User: The target is an SH3 domain-containing protein from Actinomadura, possibly just one domain of it: MKTWQTAALAVPLITFSMLAPAQAEASQTARPRPVHTCRWNVIRVHDHHVLRVRTGPGRRFRVVGHLRHDARRVPGDCRKSRHGWVYLHRPKGWADGHFLRKVR
The binder is a nanobody, numbered sequentially along the chain shown: QVQLQESGGGSVQAGGSLRLSCVASGSTKNIFMMDWYRQAPGKQRELVAGIFYYGQTRYGDFVKGRFTISRDNAKNTVYLQMDSLKPEDTAVYYCAAIQGTDDDTAPIYWGHGTQVTVSS

Here is the predicted structure of the unmutated complex.
């Protein structure tokens, strides 16, 4: 995403509102510092369900992906947000940490 | 409940193309996203491509522009055009549908899979 990354210059007010995430990519330039990566297992998700992955840390943020109920060793940030959400690296996005367990 | 039927699999030489189809039936009104996954022997099932109900698409990193997902809403059908196929694309390809919900999790339904074999 992040392609996060394009378009429009004309920035209608709402575009802000868009969240650009920032995204993408670009707003963070050459960060020399590597991101710490941890591995997470999906837990507490019913076997006929998936865990949702969103554009931000909260249920109000748009869904952009999902994880299988039995997904293991999913790469993500090592720290949870203030609201208990984890930023995942593949797929990129946020998932509720109540359904994730950090593993080695 | 949602039922999914894949078709279009088969054998092809490296560099070739295949087009997979997935027809959804049953309770299809609130499908949020339809995906293609694949699973090779001894490997975990992995996302290939997905298309949201509003038309936006997503691809696994390994696709690198070689595959294209599309949808025909009138036929409740999702397609996966696969070009520049490589032997490592050999796998069973599964269609999946994820129903919409406001919860942290959502129901997912799977098709039976269709085999794709790419020979050297």
């Amino acid at each position: 995403m992040k392609t996060w990354q394009t378009a429009a210059l004309a920035v209608p007010l709402i575009t802000f509102s868009m969240l650009a995430p920032a995204q993408a990519e670009a707003s963070q330039t050459a960060r020399p510092r590597p991101v710490h990566t941890c591995r997470w297992n999906v837990i507490r998700v019913h076997d006929h369900h998936v865990l949702r992955v969103r554009t931000g840390p909260g249920r109000r943020f748009r869904v952009v992906g999902h994880l299988r109920h039995d997904a293991r060793r999913v790469p993500g940030d090592c720290r949870k947000s203030r609201h208990g959400w984890v930023y995942l690296h593949r797929p990129k996005g946020w998932a509720d940490g109540h359904f994730l367990r950090k593993v080695r | 409940q949602v039922q999914l039927q894949e078709s279009g699999g088969g054998s092809v030489q490296a560099g070739g193309s295949l087009r997979l189809s997935c027809v959804a039936s049953g309770s299809t009104k609130n499908i949020f996203m339809m995906d293609w996954y694949r699973q090779a022997p001894g490997k975990q099932r992995e996302l290939v491509a997905g298309i949201f109900y509003y038309g936006q698409t997503r691809y696994g990193d390994f696709v690198k522009g070689r595959f294209t997902i599309s949808r025909d809403n009138a036929k409740n059908t999702v397609y996966l055009q696969m070009d520049s196929l490589k032997p490592e694309d050999t796998a069973v390809y599964y269609c999946a549908a994820i129903q919409g919900t406001d919860d942290d999790t959502a129901p997912i339904y799977w098709g039976h899979g269709t085999q794709v074999t790419v020979s050297s």
Where do the two meet?

Reply: Structures and binding effects alike are computed here; none has been measured. In the model, the nanobody's third loop, CDR3, lies along a target strand. Binder Asp104, Ala106 and Ile108 make backbone-to-backbone hydrogen bonds with target Arg52, Val50 and His48. Asp104 also forms a salt bridge with target Arg59, while Ile98 packs against target Val50 and His66. From CDR1 and CDR2, binder Phe32 and Phe52 reach target Val63 and Val64. The target side is rich in arginine and histidine, with greasy patches between them.

User: Take Met33→Glu in CDR1 together with Asp103→Gly in CDR3. What happens?

Reply: Predicted affinity rises, and both mutations enter the working design. Residue 33 makes only slight contact with target His66 before and after, and residue 103 keeps its backbone hydrogen bond to target Arg54. Nearby, binder Arg58 gains a hydrogen bond to His66. An acid at 33 plausibly suits this basic surface, but the pair is tested together, so neither mutation can claim the gain.

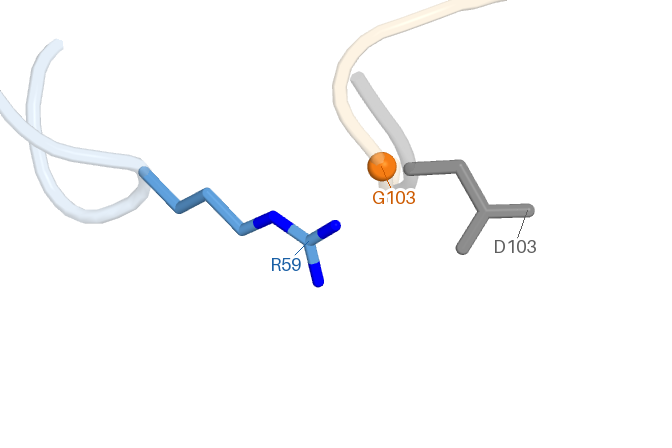
Asp103→Gly near target Arg59, with the old side chain in gray, the new residue in orange and the target in blue. In every panel, a dashed line is a polar contact in that particular model; the description keeps to bonds found in a majority of the models.

User: Next, Asp102→Glu and Ala106→Phe, both in CDR3. Does the extra bulk at 106 matter?

Reply: This variant is expected to hurt badly, so the working design stays as it is. Glu102 touches target Arg52 as lightly as Asp102 did. Phe106 keeps the backbone pairing with target Val50 and even adds packing on Arg52 and Val63. The contacts therefore don't show the cost. One inference is that a large side chain is hard to accommodate at 106, though the mutations aren't separated here.

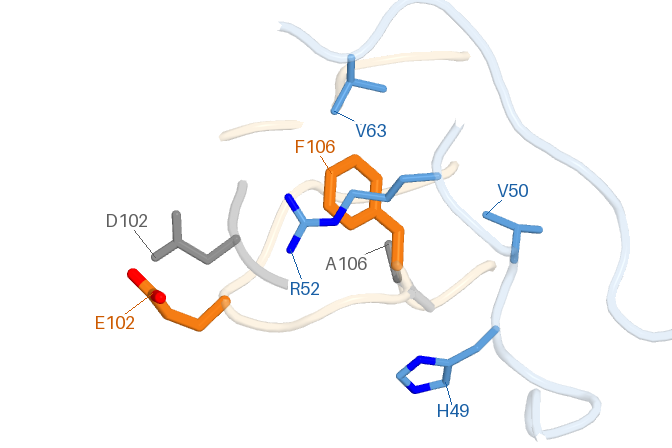
Ala106→Phe and Asp102→Glu beside target His49, Val50, Arg52 and Val63.

User: What about Ile108→Tyr, near the end of CDR3?

Reply: Predicted affinity falls sharply, and Ile108 stays. Tyr108 still pairs with the backbone of target His48 and packs on His48, His49 and Val50, just as isoleucine does. Elsewhere, binder Tyr37 loses its hydrogen bond to target His66. The likely inference is that the larger, more polar tyrosine suits this spot less well than compact, greasy isoleucine.

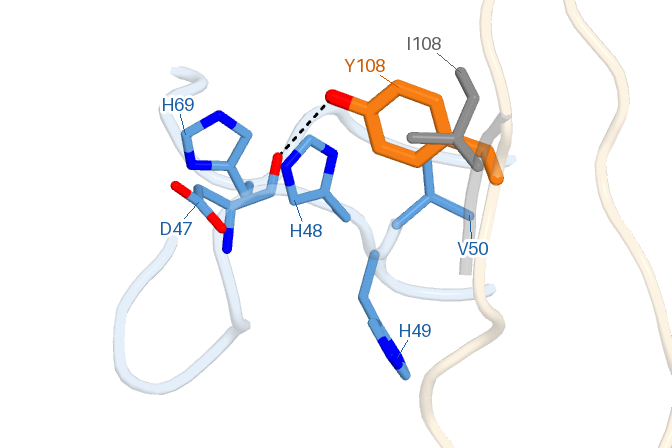
Ile108→Tyr with target Asp47, His48, His49, Val50 and His69, the old binder laid onto the new pose.

User: Ile98 sits in CDR3 against target Val50 and His66. Suppose it becomes polar: Ile98→Gln?

Reply: A large predicted loss follows, and the mutation is dropped. Gln98 still packs on both target residues and gains a hydrogen bond to His66, so the contact list alone would look favorable. Perhaps isoleucine's compact, greasy shape fits here better than a longer polar side chain, and the added bond doesn't make up for it.

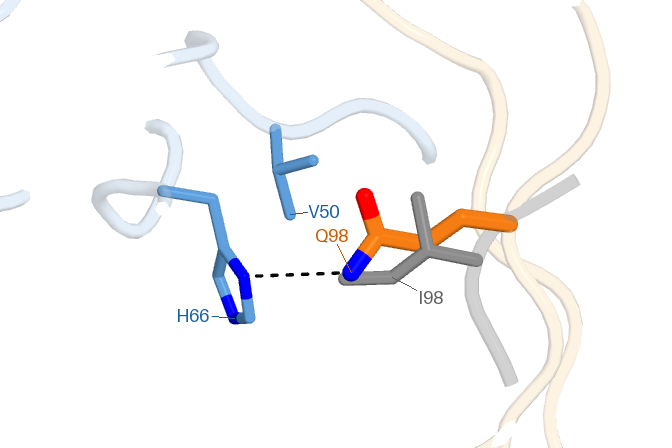
Ile98→Gln facing target Val50 and His66.

User: Now a broader variant: Gln56→Ser in CDR2, with Asp104→Glu, Ala106→Tyr and Pro107→Thr in CDR3?

Reply: It is expected to hurt a great deal, and none of the four is kept. Ser56 touches target Arg62 only lightly, like Gln56. Glu104 retains the backbone pairing with target Arg52 and the salt bridge with Arg59, and adds one with Arg54. Tyr106 keeps its pairing with Val50 while gaining packing and a hydrogen bond on Arg52; Thr107 gains a hydrogen bond to His49. Against these gains, binder Gly103 loses its backbone hydrogen bond to Arg54. That one loss hardly explains the size of the drop. Bulk at 106 is again a suspect, but four simultaneous mutations can't settle it.

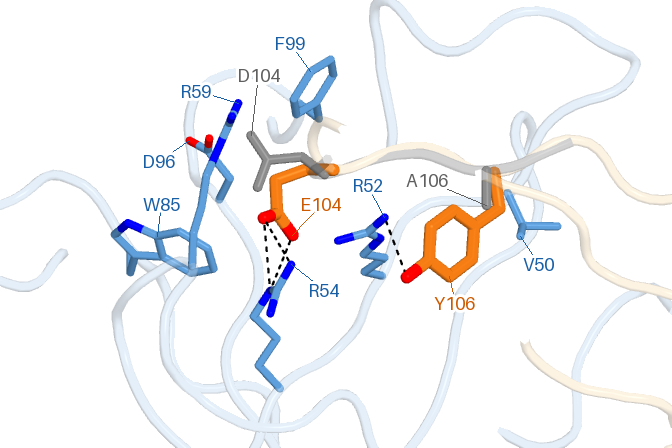
Asp104→Glu and Ala106→Tyr among target Val50, Arg52, Arg54, Arg59, Trp85, Asp96 and Phe99.

User: Back to CDR1, where Phe32 packs on target Val63. What does Phe32→Glu do?

Reply: Predicted affinity rises, and Glu32 joins the working design. It still packs on target Val63, now also touches His66, and forms a salt bridge with Arg52 and a hydrogen bond to His66. Binder Tyr37 and Arg58 lose their hydrogen bonds to His66, while Phe52 gains packing there. Because this mutation stands alone, the gain belongs to it; the probable reason is a negative charge placed beside a positive arginine.

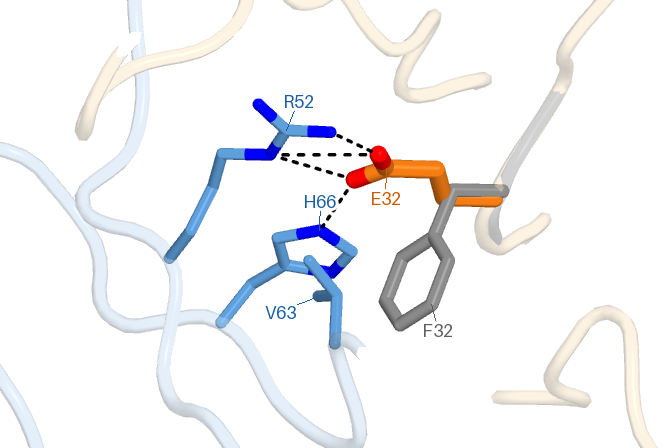
Phe32→Glu with target Arg52, Val63 and His66, the old binder laid onto the new pose.

User: In CDR2, what if Ile51→Arg and Phe52→Ser are made together?

Reply: Predicted affinity barely moves, so the working design keeps Ile51 and Phe52. Residue 51 has no steady contact with the target in either form. Phe52, however, packs on target Val63, Val64, Gly65 and His66, and Ser52 gives all of that up. The contacts don't explain why this costs so little. Either the packing is worth little in this setting or something offsets its loss.

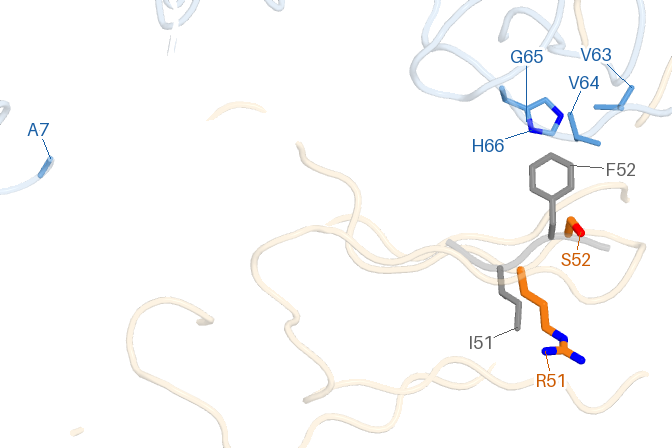
Phe52→Ser and Ile51→Arg near target Ala7, Val63, Val64, Gly65 and His66.

User: Could a shorter acid do the job at 32? Consider Glu32→Asp with Tyr59→Gln in CDR2 and Asp102→Ile and Pro107→Leu in CDR3.

Reply: The predicted loss is large, and all four are left out. Asp32 keeps the salt bridge with target Arg52 but loses its contacts with Val63 and His66, consistent with its shorter reach. Residue 59 touches nothing steadily in either form, Ile102 loses a light touch on Arg52, and Leu107 packs on His49 as proline does. The binder also shifts: Glu33 loses its hydrogen bond to His66, while Tyr37 and Arg58 gain one each. The blame can't be divided among the four.

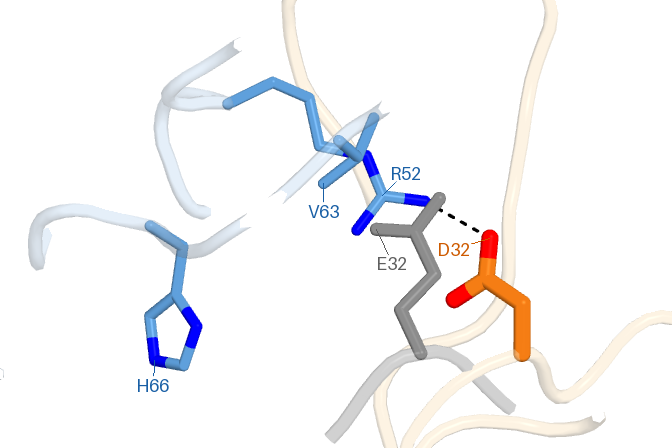
Glu32→Asp with target Arg52, Val63 and His66.

User: Leucine is greasy too, so how does Ile98→Leu fare alongside Tyr54→Asn in CDR2?

Reply: Badly: predicted affinity falls by a wide margin, and neither mutation is carried forward. Leu98 packs on target Val50 and His66 just as isoleucine does. Asn54 gives up most of Tyr54's packing on target Arg62, and Glu32 loses its contacts with His66. Losing an aromatic side chain at 54 may contribute, as may the change of shape at 98, but the pair leaves their shares unknown.

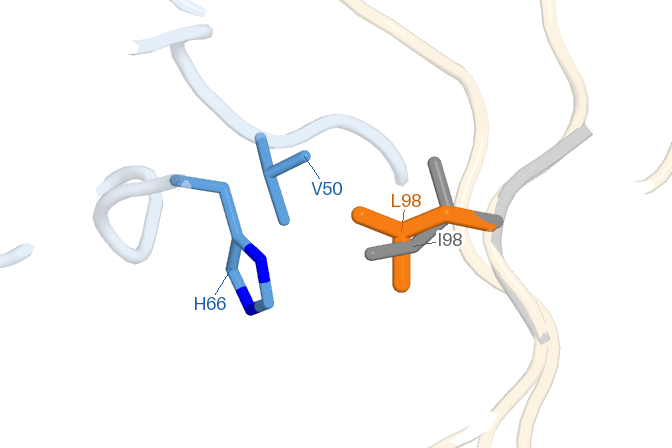
Ile98→Leu against target Val50 and His66, the old binder laid onto the new pose.

User: Asn30 in CDR1 has no steady contact with the target. Is Asn30→Ser neutral?

Reply: No, it is expected to hurt, and Asn30 remains. Serine makes no steady contact either. The only recorded difference is that binder Phe52 no longer packs on target Gly65, which is thin evidence for a cause. The contacts leave this result unexplained.

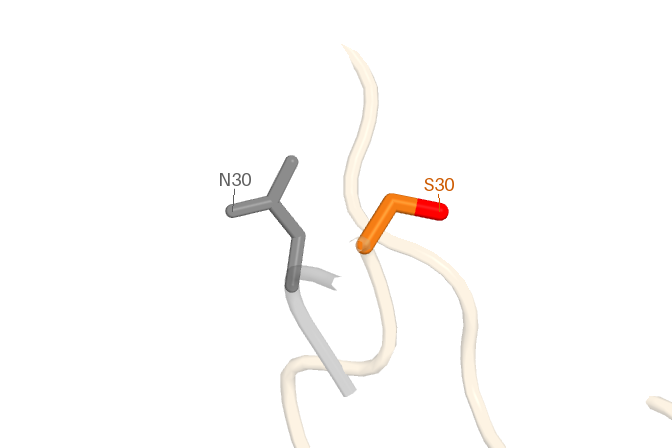
Asn30→Ser in CDR1, with no target residue close enough to be drawn.

User: Return to 98, this time with an aromatic ring and nothing else changed: Ile98→Tyr?

Reply: Another steep predicted fall, so isoleucine stays. Tyr98 packs on the same two target residues, Val50 and His66, so the contacts themselves don't reveal the problem. Since this variant is a single mutation, the loss is its own. A reasonable inference is that the site prefers isoleucine's size and shape to a bulky ring.

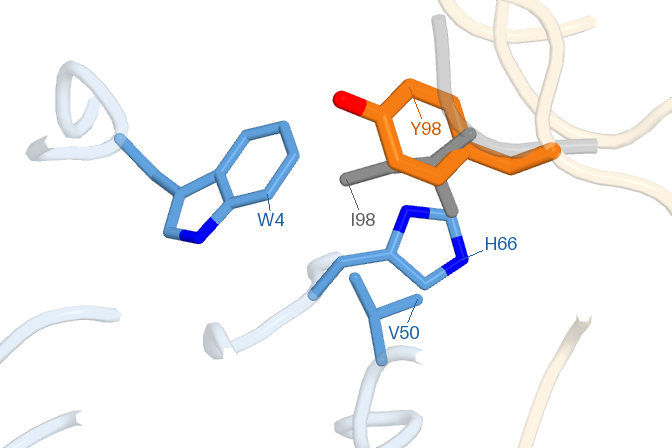
Ile98→Tyr with target Trp4, Val50 and His66.

User: And Met34→Thr, in CDR1?

Reply: Essentially no change is predicted, and the working design keeps methionine. Neither side chain has a steady contact with the target in these models, which fits the flat result.

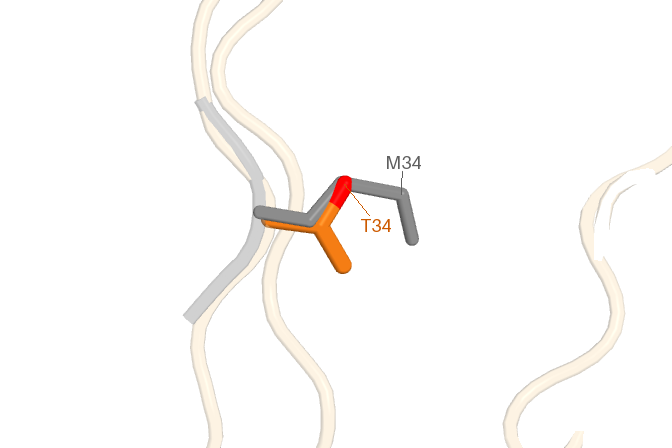
Met34→Thr in CDR1, with no target residue close enough to be drawn.

User: Ala106 now packs on target Arg52 as well as pairing with Val50. Would Ala106→Gln, on its own, strengthen that?

Reply: It is expected to hurt severely, and alanine is retained. Gln106 keeps the backbone pairing, packs on target Val50 and Arg52, and adds a hydrogen bond to Arg52. Yet the binder shifts, and Glu32 and Glu33 both lose hydrogen bonds to His66, while binder Asp35 and Arg58 gain them. With only one mutation present, the cost can be assigned to 106. The likely inference is that a longer side chain disturbs the fit here.

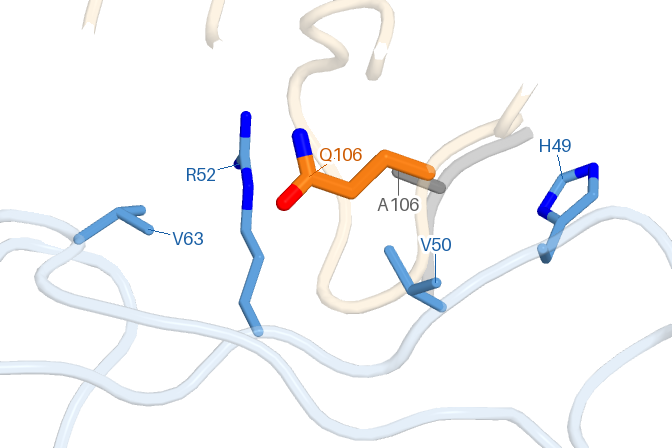
Ala106→Gln beside target His49, Val50, Arg52 and Val63.

User: Try four at once: Thr28→Val in CDR1, Arg58→Ile in CDR2, and Gln99→Leu and Asp102→Pro in CDR3.

Reply: Predicted affinity rises, and all four enter the working design. Val28 gains a light touch on target Trp4 and Gln5. Ile58 brushes Val64 where Arg58 brushed His66, and Leu99 gains a backbone hydrogen bond to Arg52. Pro102 touches Arg52 as lightly as aspartate did. The binder shifts: Tyr54 now bonds to the backbone of Val63 and Tyr37 to His66, while Glu32 loses its contacts with His66. Removing a positive charge at 58 plausibly suits this arginine-rich surface, but the credit belongs to the group.

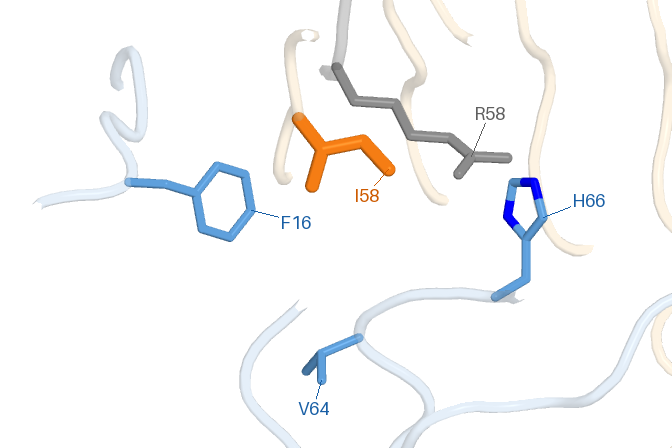
Arg58→Ile with target Phe16, Val64 and His66.

User: With those in place, does Tyr59→Asn in CDR2 change anything?

Reply: Hardly; predicted affinity is about the same, and Tyr59 stays. Neither residue makes steady contact with the target, so a flat outcome is unsurprising.

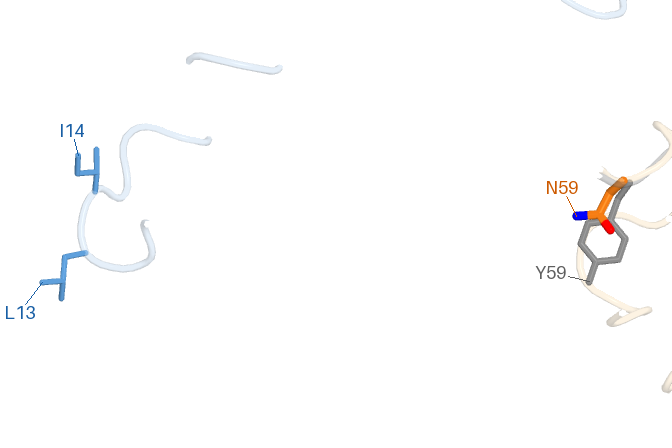
Tyr59→Asn, with target Leu13 and Ile14 drawn.

User: Gly103 holds target Arg52 and Arg54 through its backbone. What if it gains a large side chain, Gly103→Phe?

Reply: The prediction is level again, and glycine is kept. Phe103 preserves both backbone hydrogen bonds, which may be why the swap is tolerated. Around it, contacts trade places: binder Thr101 gains a hydrogen bond to Arg52, while Leu99 loses its backbone bond there and Thr105 loses one to His49.

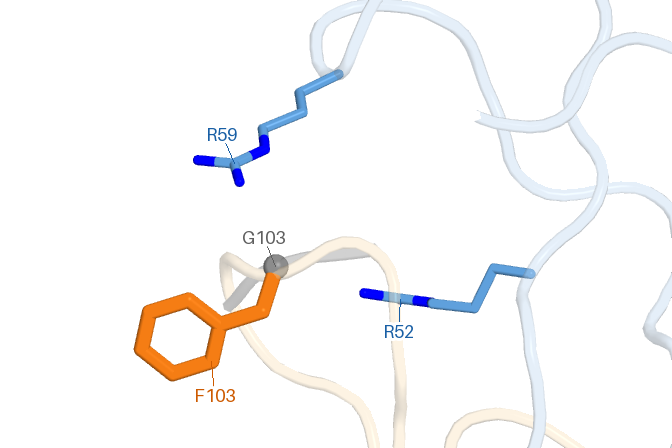
Gly103→Phe near target Arg52 and Arg59.

User: Finally, Phe52→Leu in CDR2 with Gly100→Ser in CDR3?

Reply: Predicted affinity drops heavily, and both mutations are rejected. Leu52 only grazes target Val63 and Val64, where Phe52 packs on them. Ser100 touches Arg52 as lightly as glycine. Glu32 also loses its packing on Val63, and Tyr54 its bond to that residue's backbone. Weaker packing by the smaller, non-aromatic leucine is a plausible factor, though Gly100→Ser is not tested apart from it.

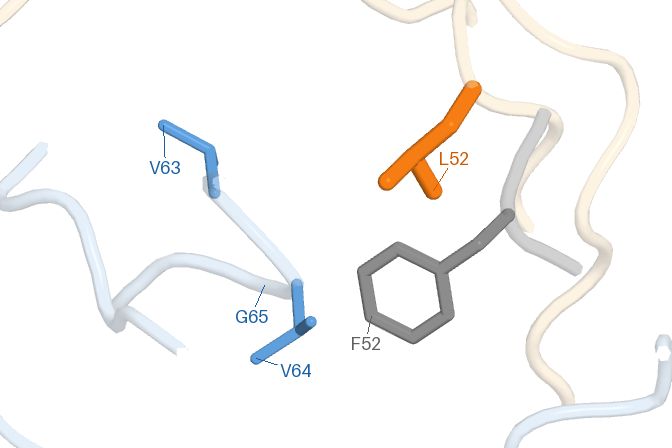
Phe52→Leu with target Val63, Val64 and Gly65.

User: Which design stands at the end, and what does it teach about this target?

Reply: The best is the working design with Thr28→Val, Phe32→Glu, Met33→Glu, Arg58→Ile, Gln99→Leu, Asp102→Pro and Asp103→Gly. Its predicted affinity is far above the starting nanobody's: QVQLQESGGGSVQAGGSLRLSCVASGSVKNIEEMDWYRQAPGKQRELVAGIFYYGQTIYGDFVKGRFTISRDNAKNTVYLQMDSLKPEDTAVYYCAAILGTPGDTAPIYWGHGTQVTVSS

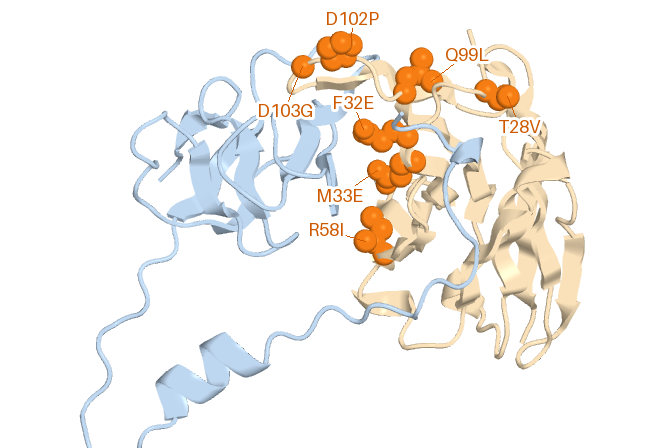
The whole final complex, target in pale blue and binder in pale orange, with the side chains that differ from the start as orange spheres.

The predictions favor a CDR3 that stays paired with the target strand from His48 to Arg52 and carries small or compact side chains. At 106, alanine is best: glutamine fails alone, and phenylalanine and tyrosine fail in company. At 98, isoleucine beats glutamine and tyrosine in single swaps, and leucine also fares badly, though alongside another mutation. At 108, isoleucine is preferred to tyrosine.

Acids suit the basic part of the surface. Glu32, beside target Arg52, is the clearest gain; aspartate there appears only in a losing group. Glu33 bonds to His66 in the final model, but its benefit isn't isolated. Asp104 bridges to Arg59, and its one replacement, glutamate, came within a losing group.

In CDR2, Phe52 packs on Val63 and Val64, yet its value is unsettled: losing it to serine looks neutral in one pair, while leucine accompanies a large loss in another. Tyr54 is worth keeping on similar, unseparated evidence. Positions 34, 59 and 103 tolerate the single swaps tried, whereas Asn30 is better left alone despite lacking contacts.

Above all, avoid judging a mutation by the contacts it adds. At 98 and 106, extra hydrogen bonds accompany large predicted losses, so fit along the strand seems to matter more than the number of interactions.